The target is a bacterial Sel1 repeat family protein: MNFEEFKTSLSLQRPPENISAYLKALWFAGKDDWESSHHTAQDIHDKSGSWIHAYLHREEGDTFNANYWYNKAARRMPGYSVQQEWEEIVKELLDTGC

The starting binder is a nanobody, numbered sequentially along its chain: QVQLQESGGGLVQAGGSLRLSCAASGYTSSIDIMAWYRQAPGKEREFVAAISRRRAAVYADSVKGRFTISRDNAKNTVYLQMNSLKPEDTAVYYCAAALPGYKLKFDYWGQGTQVTVSS

Here is the predicted structure of the unmutated complex.
Amino acid sequence: MNFEEFKTSLSLQRPPENISAYLKALWFAGKDDWESSHHTAQDIHDKSGSWIHAYLHREEGDTFNANYWYNKAARRMPGYSVQQEWEEIVKELLDTGC
Amino acid sequence: QVQLQESGGGLVQAGGSLRLSCAASGYTSSIDIMAWYRQAPGKEREFVAAISRRRAAVYADSVKGRFTISRDNAKNTVYLQMNSLKPEDTAVYYCAAALPGYKLKFDYWGQGTQVTVSS
């Protein structure tokens, strides 16, 4: 699955069945479903899960919690838009086969 | 502003075919995803198919293998080829368009075209 296919899949009512939990979290975020996205991401206990978690708190405007999770991901909060960060996370996950 | 105009609906017997068209006008260079939805009497509107500017397509399970979505970017037109039609496909078919953006949102909708499949 490439980025264009992933983005087009946001037209569906449910996430594609054959994608990772990481990509499911980003799929729900792309659907404007913060609760489902956060629920999916909070069970992922690695650096990629922490990055998604950080993004979600940044997107909702919770800078304090966002920075906690960026630190867990060994990253800094980006200076670019939340939309650009969503695209970056998705592309990174697709490139690594996650 | 984007305006969408559907055409190609009509009456067809079960097992037949129809091809729907949706022509976009206005600020069409900004359109990213175009989609078809349908609504049968007494039912909620449901997703049928979508296609990106680069022709990545997705389909609802109920139409996979029977319907094909395509687009002509030069004409700003999306098509829905509907084969092996069933009475259950009877609905008003709506074209929708989304701009590139943060989260997928279909802000533009056509007026709809009726498809009736008789047994």

Every structure and binding effect described here is a computed prediction, and none has been measured.

Q: The first step makes I33T in CDR1 and S52M in CDR2. Binder I33 grazes target K7, T8 and S11, while S52 grazes target E4 and T8. Where does the variant stand relative to the starting design?

A: Far behind in predicted binding, with no reliable placement on the target. A lost hydrophobic side chain or crowding by methionine could be responsible.

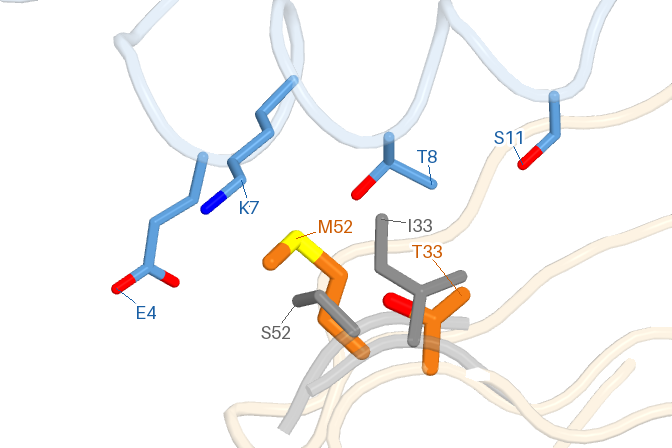
I33T and S52M, with old side chains in gray, new ones in orange, and target E4, K7, T8 and S11 in blue. In every panel, a dashed line is a polar contact in that particular model; the text counts only contacts that most of the models share.

Q: Now take G101D and Y102F in CDR3. G101 brushes target Q83, and Y102 hydrogen-bonds to target E59 while resting against V82 and Q83. How does this rank against the current lead, still the starting design?

A: Below it, as modelled. D101 only brushes Q83, and F102 lies against target Q83 and W86. Removing the hydroxyl sacrifices the E59 bond, and the aspartate seems to offer nothing in return.

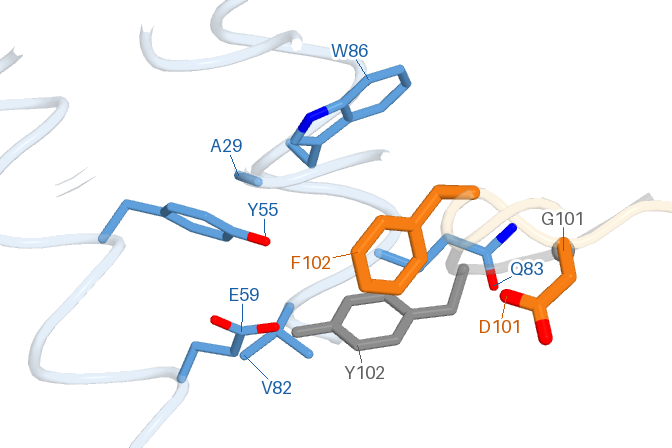
G101D and Y102F beside target E59, V82, Q83 and W86.

Q: Binder D32 forms a salt bridge with target K7, close to the like-charged E4. Binder L104 packs against target L10 and S11 and bonds to G30, backbone to backbone. What happens to affinity with D32N and L104I?

A: Predicted affinity falls sharply, and no convincing complex emerges. Asparagine cannot form a salt bridge, and isoleucine branches nearer the backbone than leucine, so either mutation could hurt.

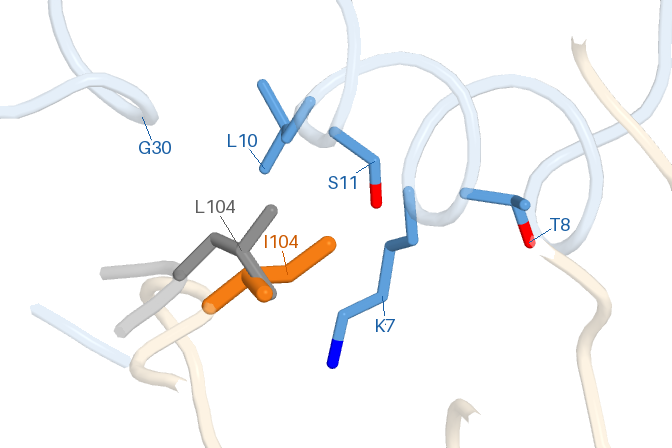
L104I near target L10, S11 and G30.

Q: In CDR2, A50 lightly contacts target T8 and S11, and R54 leans on target E4. Do A50T and R54Y raise binding?

A: They don't; predicted binding is much lower. Threonine may crowd a tight spot, or E4 may miss its positive neighbor, but the pose is too uncertain to tell.

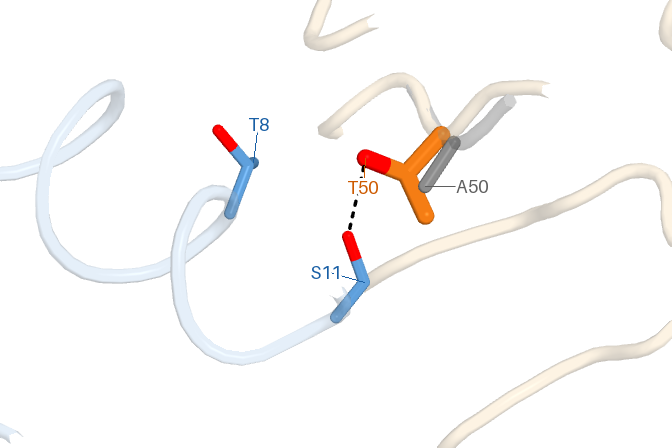
A50T facing target T8 and S11.

Q: This step pairs S52N with R54G, replacing a serine that skims target E4 and T8 and the arginine lying against E4. Where does it stand against the current lead?

A: Far behind, by prediction, and without a dependable pose. Glycine removes a positive charge near an acidic patch and may loosen CDR2, though the asparagine could also contribute.

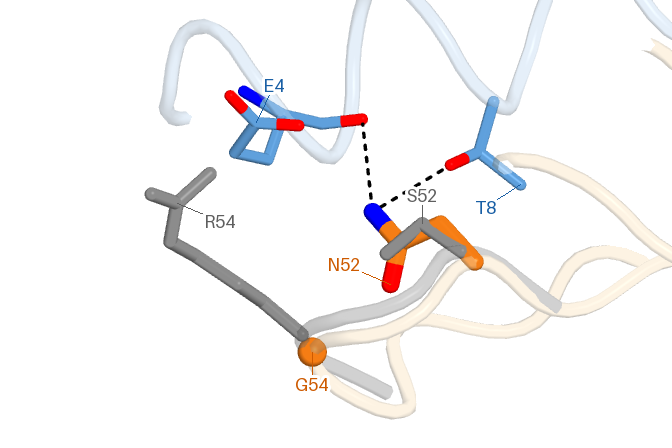
S52N and R54G near target E4 and T8.

Q: Binder A56 sits against target E4 and E5, and binder V58 against target T8 and L12. How should A56H with V58S be ranked?

A: Far below the current lead in predicted binding, with its position unresolved. Histidine may be too bulky here, and serine is a poor substitute for valine beside a leucine.

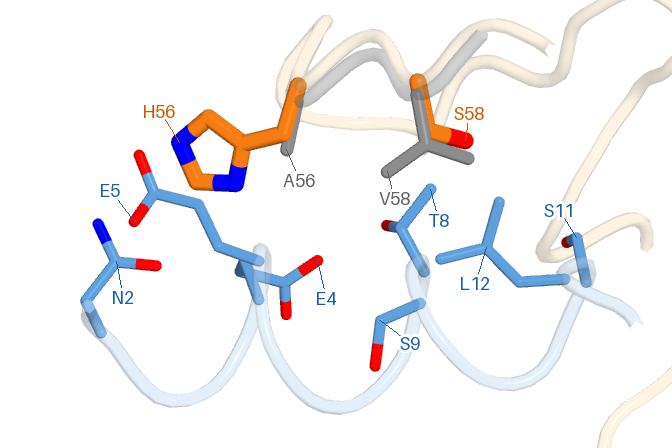
A56H and V58S, laid onto the earlier design's pose, with target E4, E5, T8 and L12.

Q: Binder Y102 reaches target E59, V82 and Q83, whereas F106 scarcely meets target S11. What do Y102K and F106P do to affinity?

A: Expected affinity drops steeply, and the model finds no trustworthy arrangement. Two aromatic rings disappear and proline restricts the backbone, which together may disrupt CDR3.

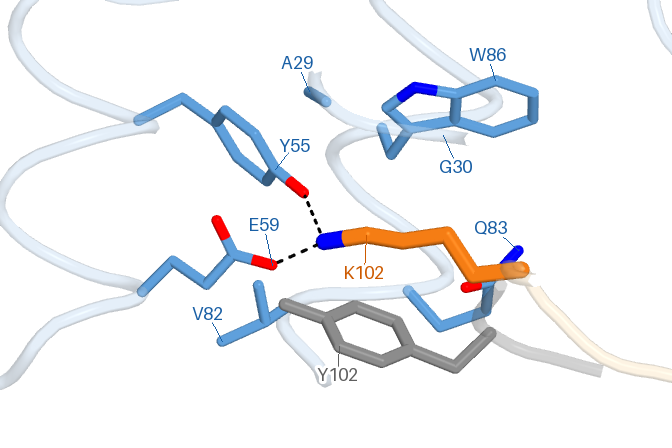
Y102K among target E59, V82, Q83 and W86.

Q: Consider I51T and V58Q. Binder I51 has only marginal contact with target T8, while V58 covers target T8 and L12. Does the pair raise binding?

A: No, it lowers predicted binding and leaves the pose uncertain. Both mutations trade hydrophobic side chains for polar ones, possibly weakening the contact with L12 or the support for CDR2.

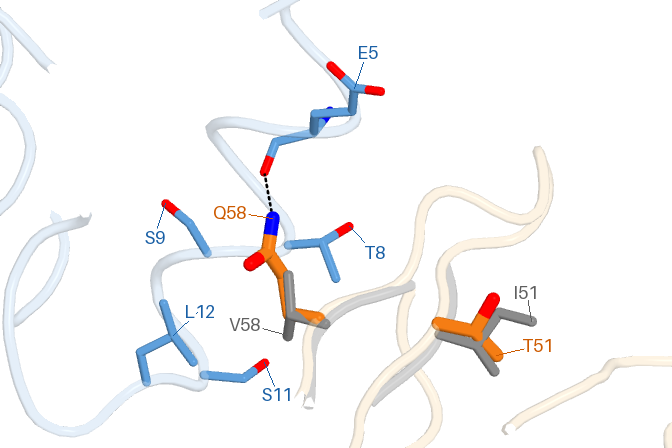
I51T and V58Q near target T8, S9 and L12.

Q: Next come G101F and Y102F. The glycine just reaches target Q83, and the tyrosine bonds to target E59 and contacts V82 and Q83. Where does this variant stand?

A: Ahead in predicted binding, so it becomes the current lead. F101 nestles against target F3, K7, W86 and E87, and F102 against target G30, Q83 and W86. Binder A56 and K103 gain backbone hydrogen bonds to target T8 and G30, respectively.

The earlier variant with G101D also carries Y102F, so the gap between the two comes from position 101. A ring there probably fills a largely aromatic patch that neither glycine nor aspartate occupies. Whether Y102F helps by itself remains open.

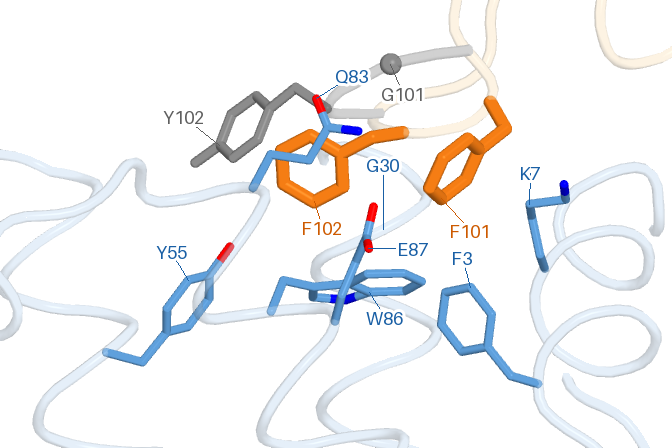
G101F and Y102F with target F3, K7, G30, Q83, W86 and E87.

Q: In the new lead, R54 lies against target E4, and L104 against target L10 and S11. How does adding R54Y and L104F rank?

A: About level in the prediction, so neither is kept. Both rings preserve the old packing, and binder F104, Y37 and K103 gain hydrogen bonds to the target backbone at G30, S11 and A29. Losses may offset this: binder S52 and A56 give up their bonds to target E4 and T8, and F101 leaves target F3.

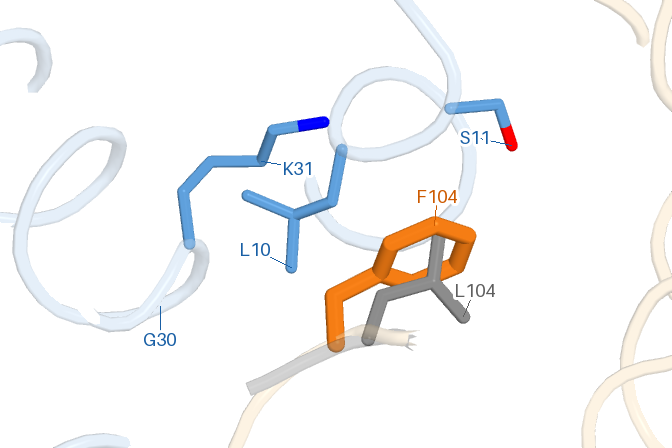
L104F beside target L10, S11, G30 and K31.

Q: What happens to affinity with R54G and F106Y, given that R54 rests on target E4 and F106 only grazes target S11?

A: Computed affinity falls. Y106 gains a hydrogen bond to S11, but G54 hardly reaches E4. Binder A56 also loses its bond to target T8, and F101 its packing with target F3 and K7. The new bond apparently cannot repay those losses.

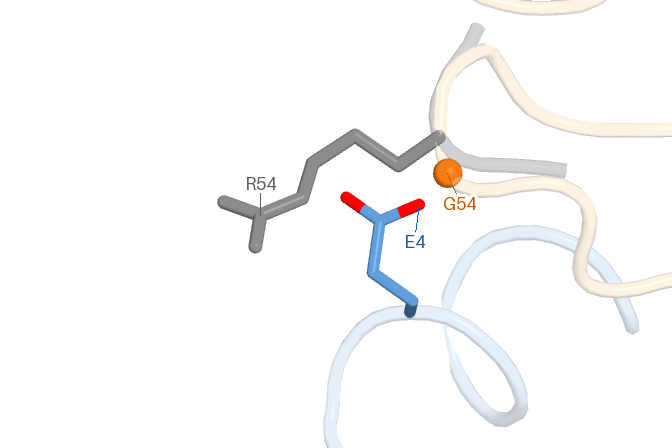
R54G next to target E4.

Q: Binder I33 now packs against target K7, while P100 has no lasting contact with the target. Do I33L and P100G raise binding?

A: They do, according to the model, and both join the current lead. L33 settles against target T8, although binder A56 loses its backbone bond to that residue. Leucine's shape may suit the helix better, or glycine may let the neighboring rings seat more easily. This step cannot separate the two.

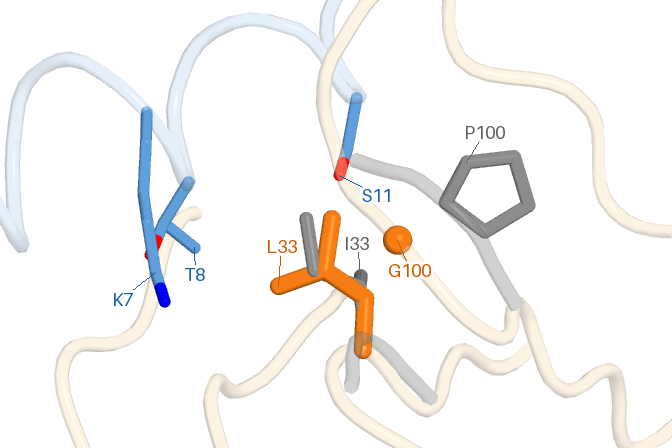
I33L and P100G with target K7, T8 and S11.

Q: Binder Y59 and F106 make only glancing contact with target L12 and S11, respectively. Where do Y59W and F106S put the design?

A: Far behind the current lead in predicted binding. W59 still only skims L12, and S106 holds no contact. Binder L104 loses target L10, and binder D32 comes near the like-charged target E4. The original rings may brace the binding loops despite touching the target so little.

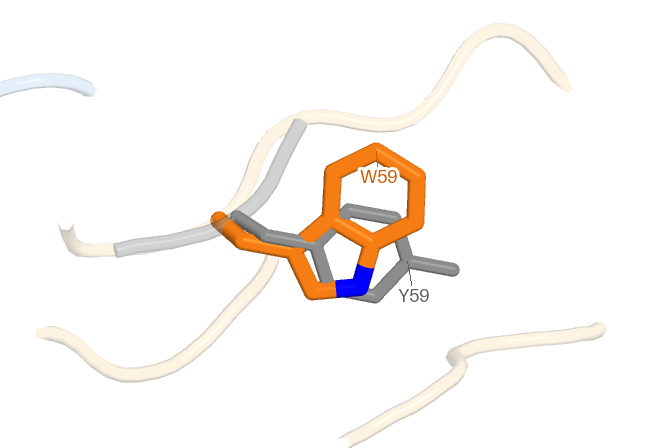
Y59W, with no target residue close enough to be drawn.

Q: Binder A56 sits against target E4 and E5, and A57 brushes target T8. How should A56D with A57Q be ranked?

A: Below the current lead, as computed. D56 packs against E4 and T8 but brings negative charge close to both glutamates, and Q57 makes no stable contact. Binder F102 gains target V82, while binder D32, S52 and F101 lose their links to target K7, E4 and F3. Charge repulsion is a plausible cause.

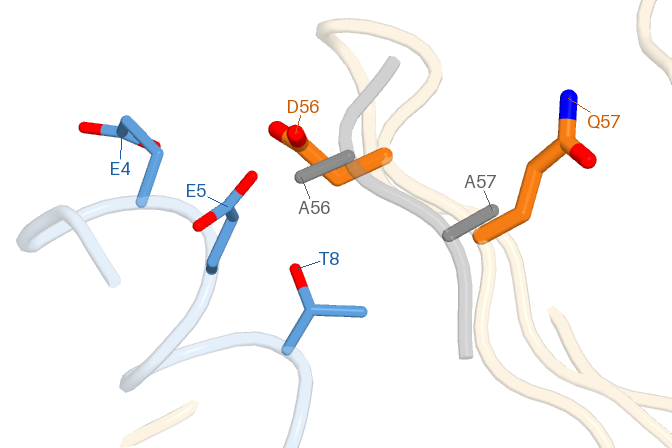
A56D and A57Q beside target E4, E5 and T8.

Q: Binder D32 pairs with target K7, and F101 lies against target F3, K7, W86 and E87. What do D32E and F101Y do to affinity?

A: Predicted affinity holds about steady, and the current lead stays. E32 keeps the salt bridge. Y101 retains F3, K7 and W86, adds target L10 and hydrogen-bonds to E87. Preserving the acid and the ring seems sufficient, with no evident benefit from the extra contacts.

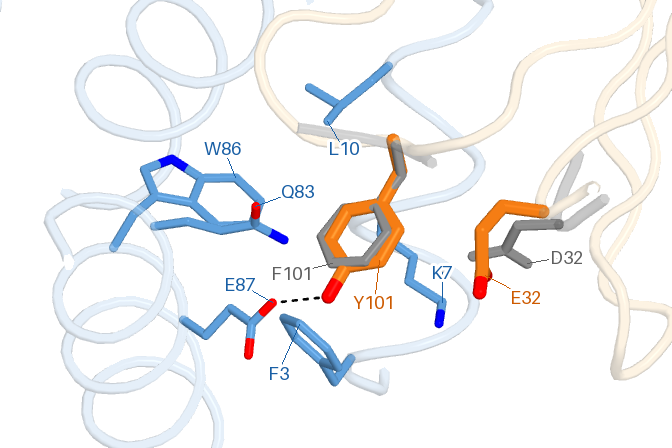
D32E and F101Y with target F3, K7, L10, W86 and E87.

Q: At the same positions, D32K replaces the binder's partner for target K7, and F101Q replaces the ring against target F3 and W86. Does this raise binding?

A: No, modelled binding is far weaker. K32 finds no regular partner, while Q101 touches K7 and hydrogen-bonds to target T8. Binder L33, F47 and L104 also lose packing. Reversing the charge and vacating the aromatic patch probably unsettle the wider interface.

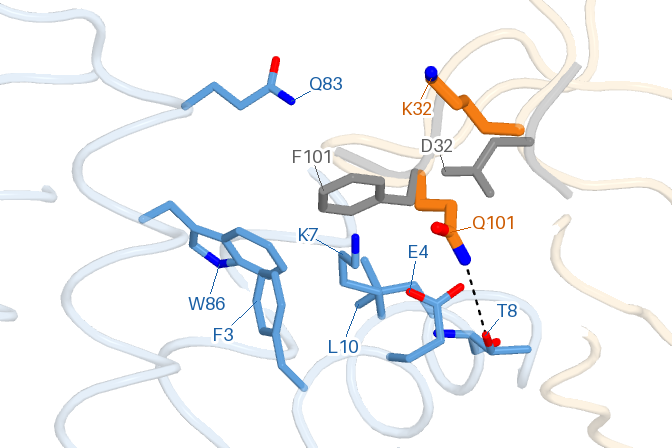
D32K and F101Q near target F3, K7, T8 and W86.

Q: Binder Y59 skims target L12, and L104 rests on target L10 and S11. Where does a variant with Y59I and L104T stand?

A: Far behind the current lead, by prediction. I59 loses touch, T104 only grazes target L10 and G30, and binder L33 and F101 come away from target T8 and F3. Both variants with a beta-branched residue at 104 fare badly, while phenylalanine is tolerated. That suggests a need for reach, though each comes with a second mutation.

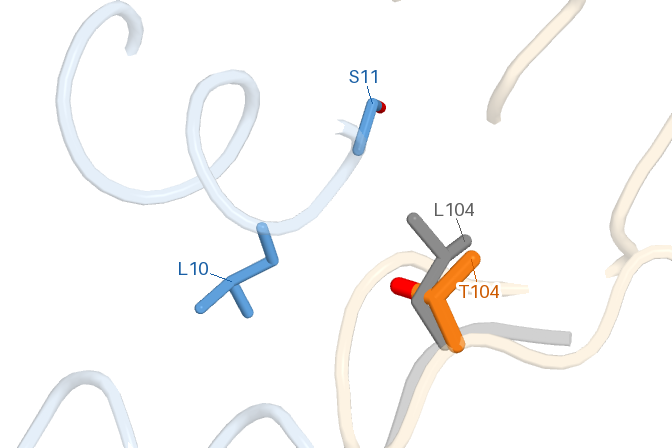
L104T facing target L10 and S11.

Q: How should I51L with A56Q be ranked, when I51 lightly touches target T8 and A56 fits against target E4 and E5?

A: Below the current lead in expected binding. L51 has no persistent contact, and Q56 adds T8 to the two glutamates. Despite some gains in CDR3, binder D32 loses its salt bridge, and L33 and F101 lose target T8 and F3. The longer side chain at 56 may nudge the binder out of position.

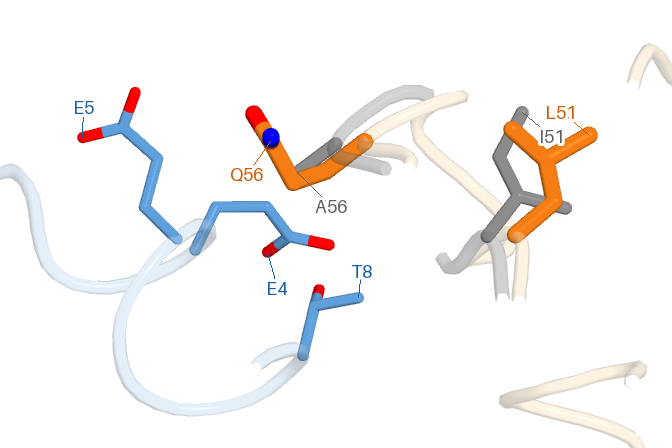
I51L and A56Q with target E4, E5 and T8.

Q: Binder R54 leans on target E4. Binder K103 forms salt bridges with target D32 and E59 and a backbone bond with target G30. What happens to affinity with R54K and K103E?

A: Predicted affinity falls a long way. K54 gains a salt bridge to E4, but E103 holds no contact, and binder L33 and F101 slip from target T8 and F3. The two target acids that attract lysine probably repel glutamate.

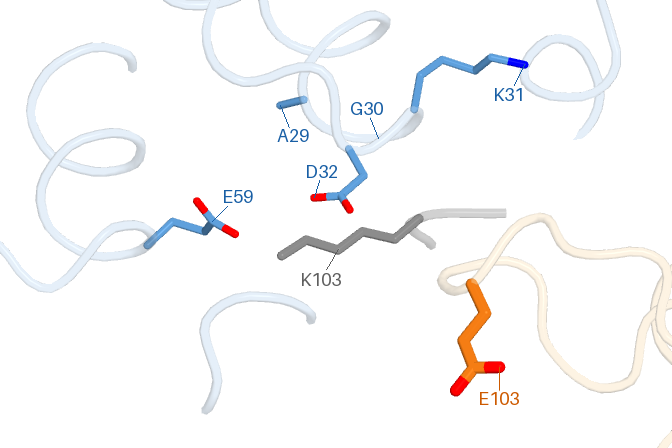
K103E near target G30, D32 and E59.

The best design overall carries I33L, P100G, G101F and Y102F, and is predicted to bind far better than the start, with a confidently modelled interface. Its sequence is: QVQLQESGGGLVQAGGSLRLSCAASGYTSSIDLMAWYRQAPGKEREFVAAISRRRAAVYADSVKGRFTISRDNAKNTVYLQMNSLKPEDTAVYYCAAALGFFKLKFDYWGQGTQVTVSS

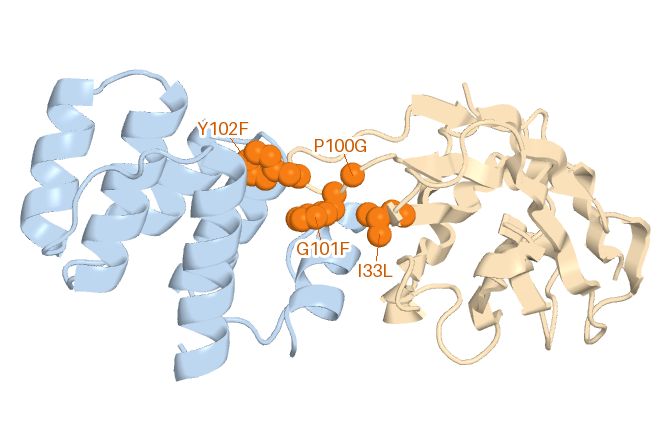
The final complex, with the target in pale blue, the binder in pale orange and side chains that differ from the start as orange spheres.

What, then, does this target want? In CDR3, the predictions favor an aromatic ring at 101 against target F3, K7, W86 and E87, and another at 102 by target Q83 and W86. They favor a positive charge at 103 for target D32 and E59, and leucine or phenylalanine at 104 over target L10 and S11. Leucine at 33 and glycine at 100 are supported as a pair.

Along the target's first helix, the models prefer an acid at binder position 32 for K7, serine at 52 and arginine at 54 by E4, and a small alanine at 56. Hydrophobic binder F47 and V58 cover target L12.

Because the mutations come in pairs, most individual warnings are inferences. The predictions argue against reversing the binder's charge at 32 or 103, placing acid or bulk at 56, putting glycine at 54, making 58 polar, using beta-branched residues at 104, and removing the rings at 101, 102 or 106.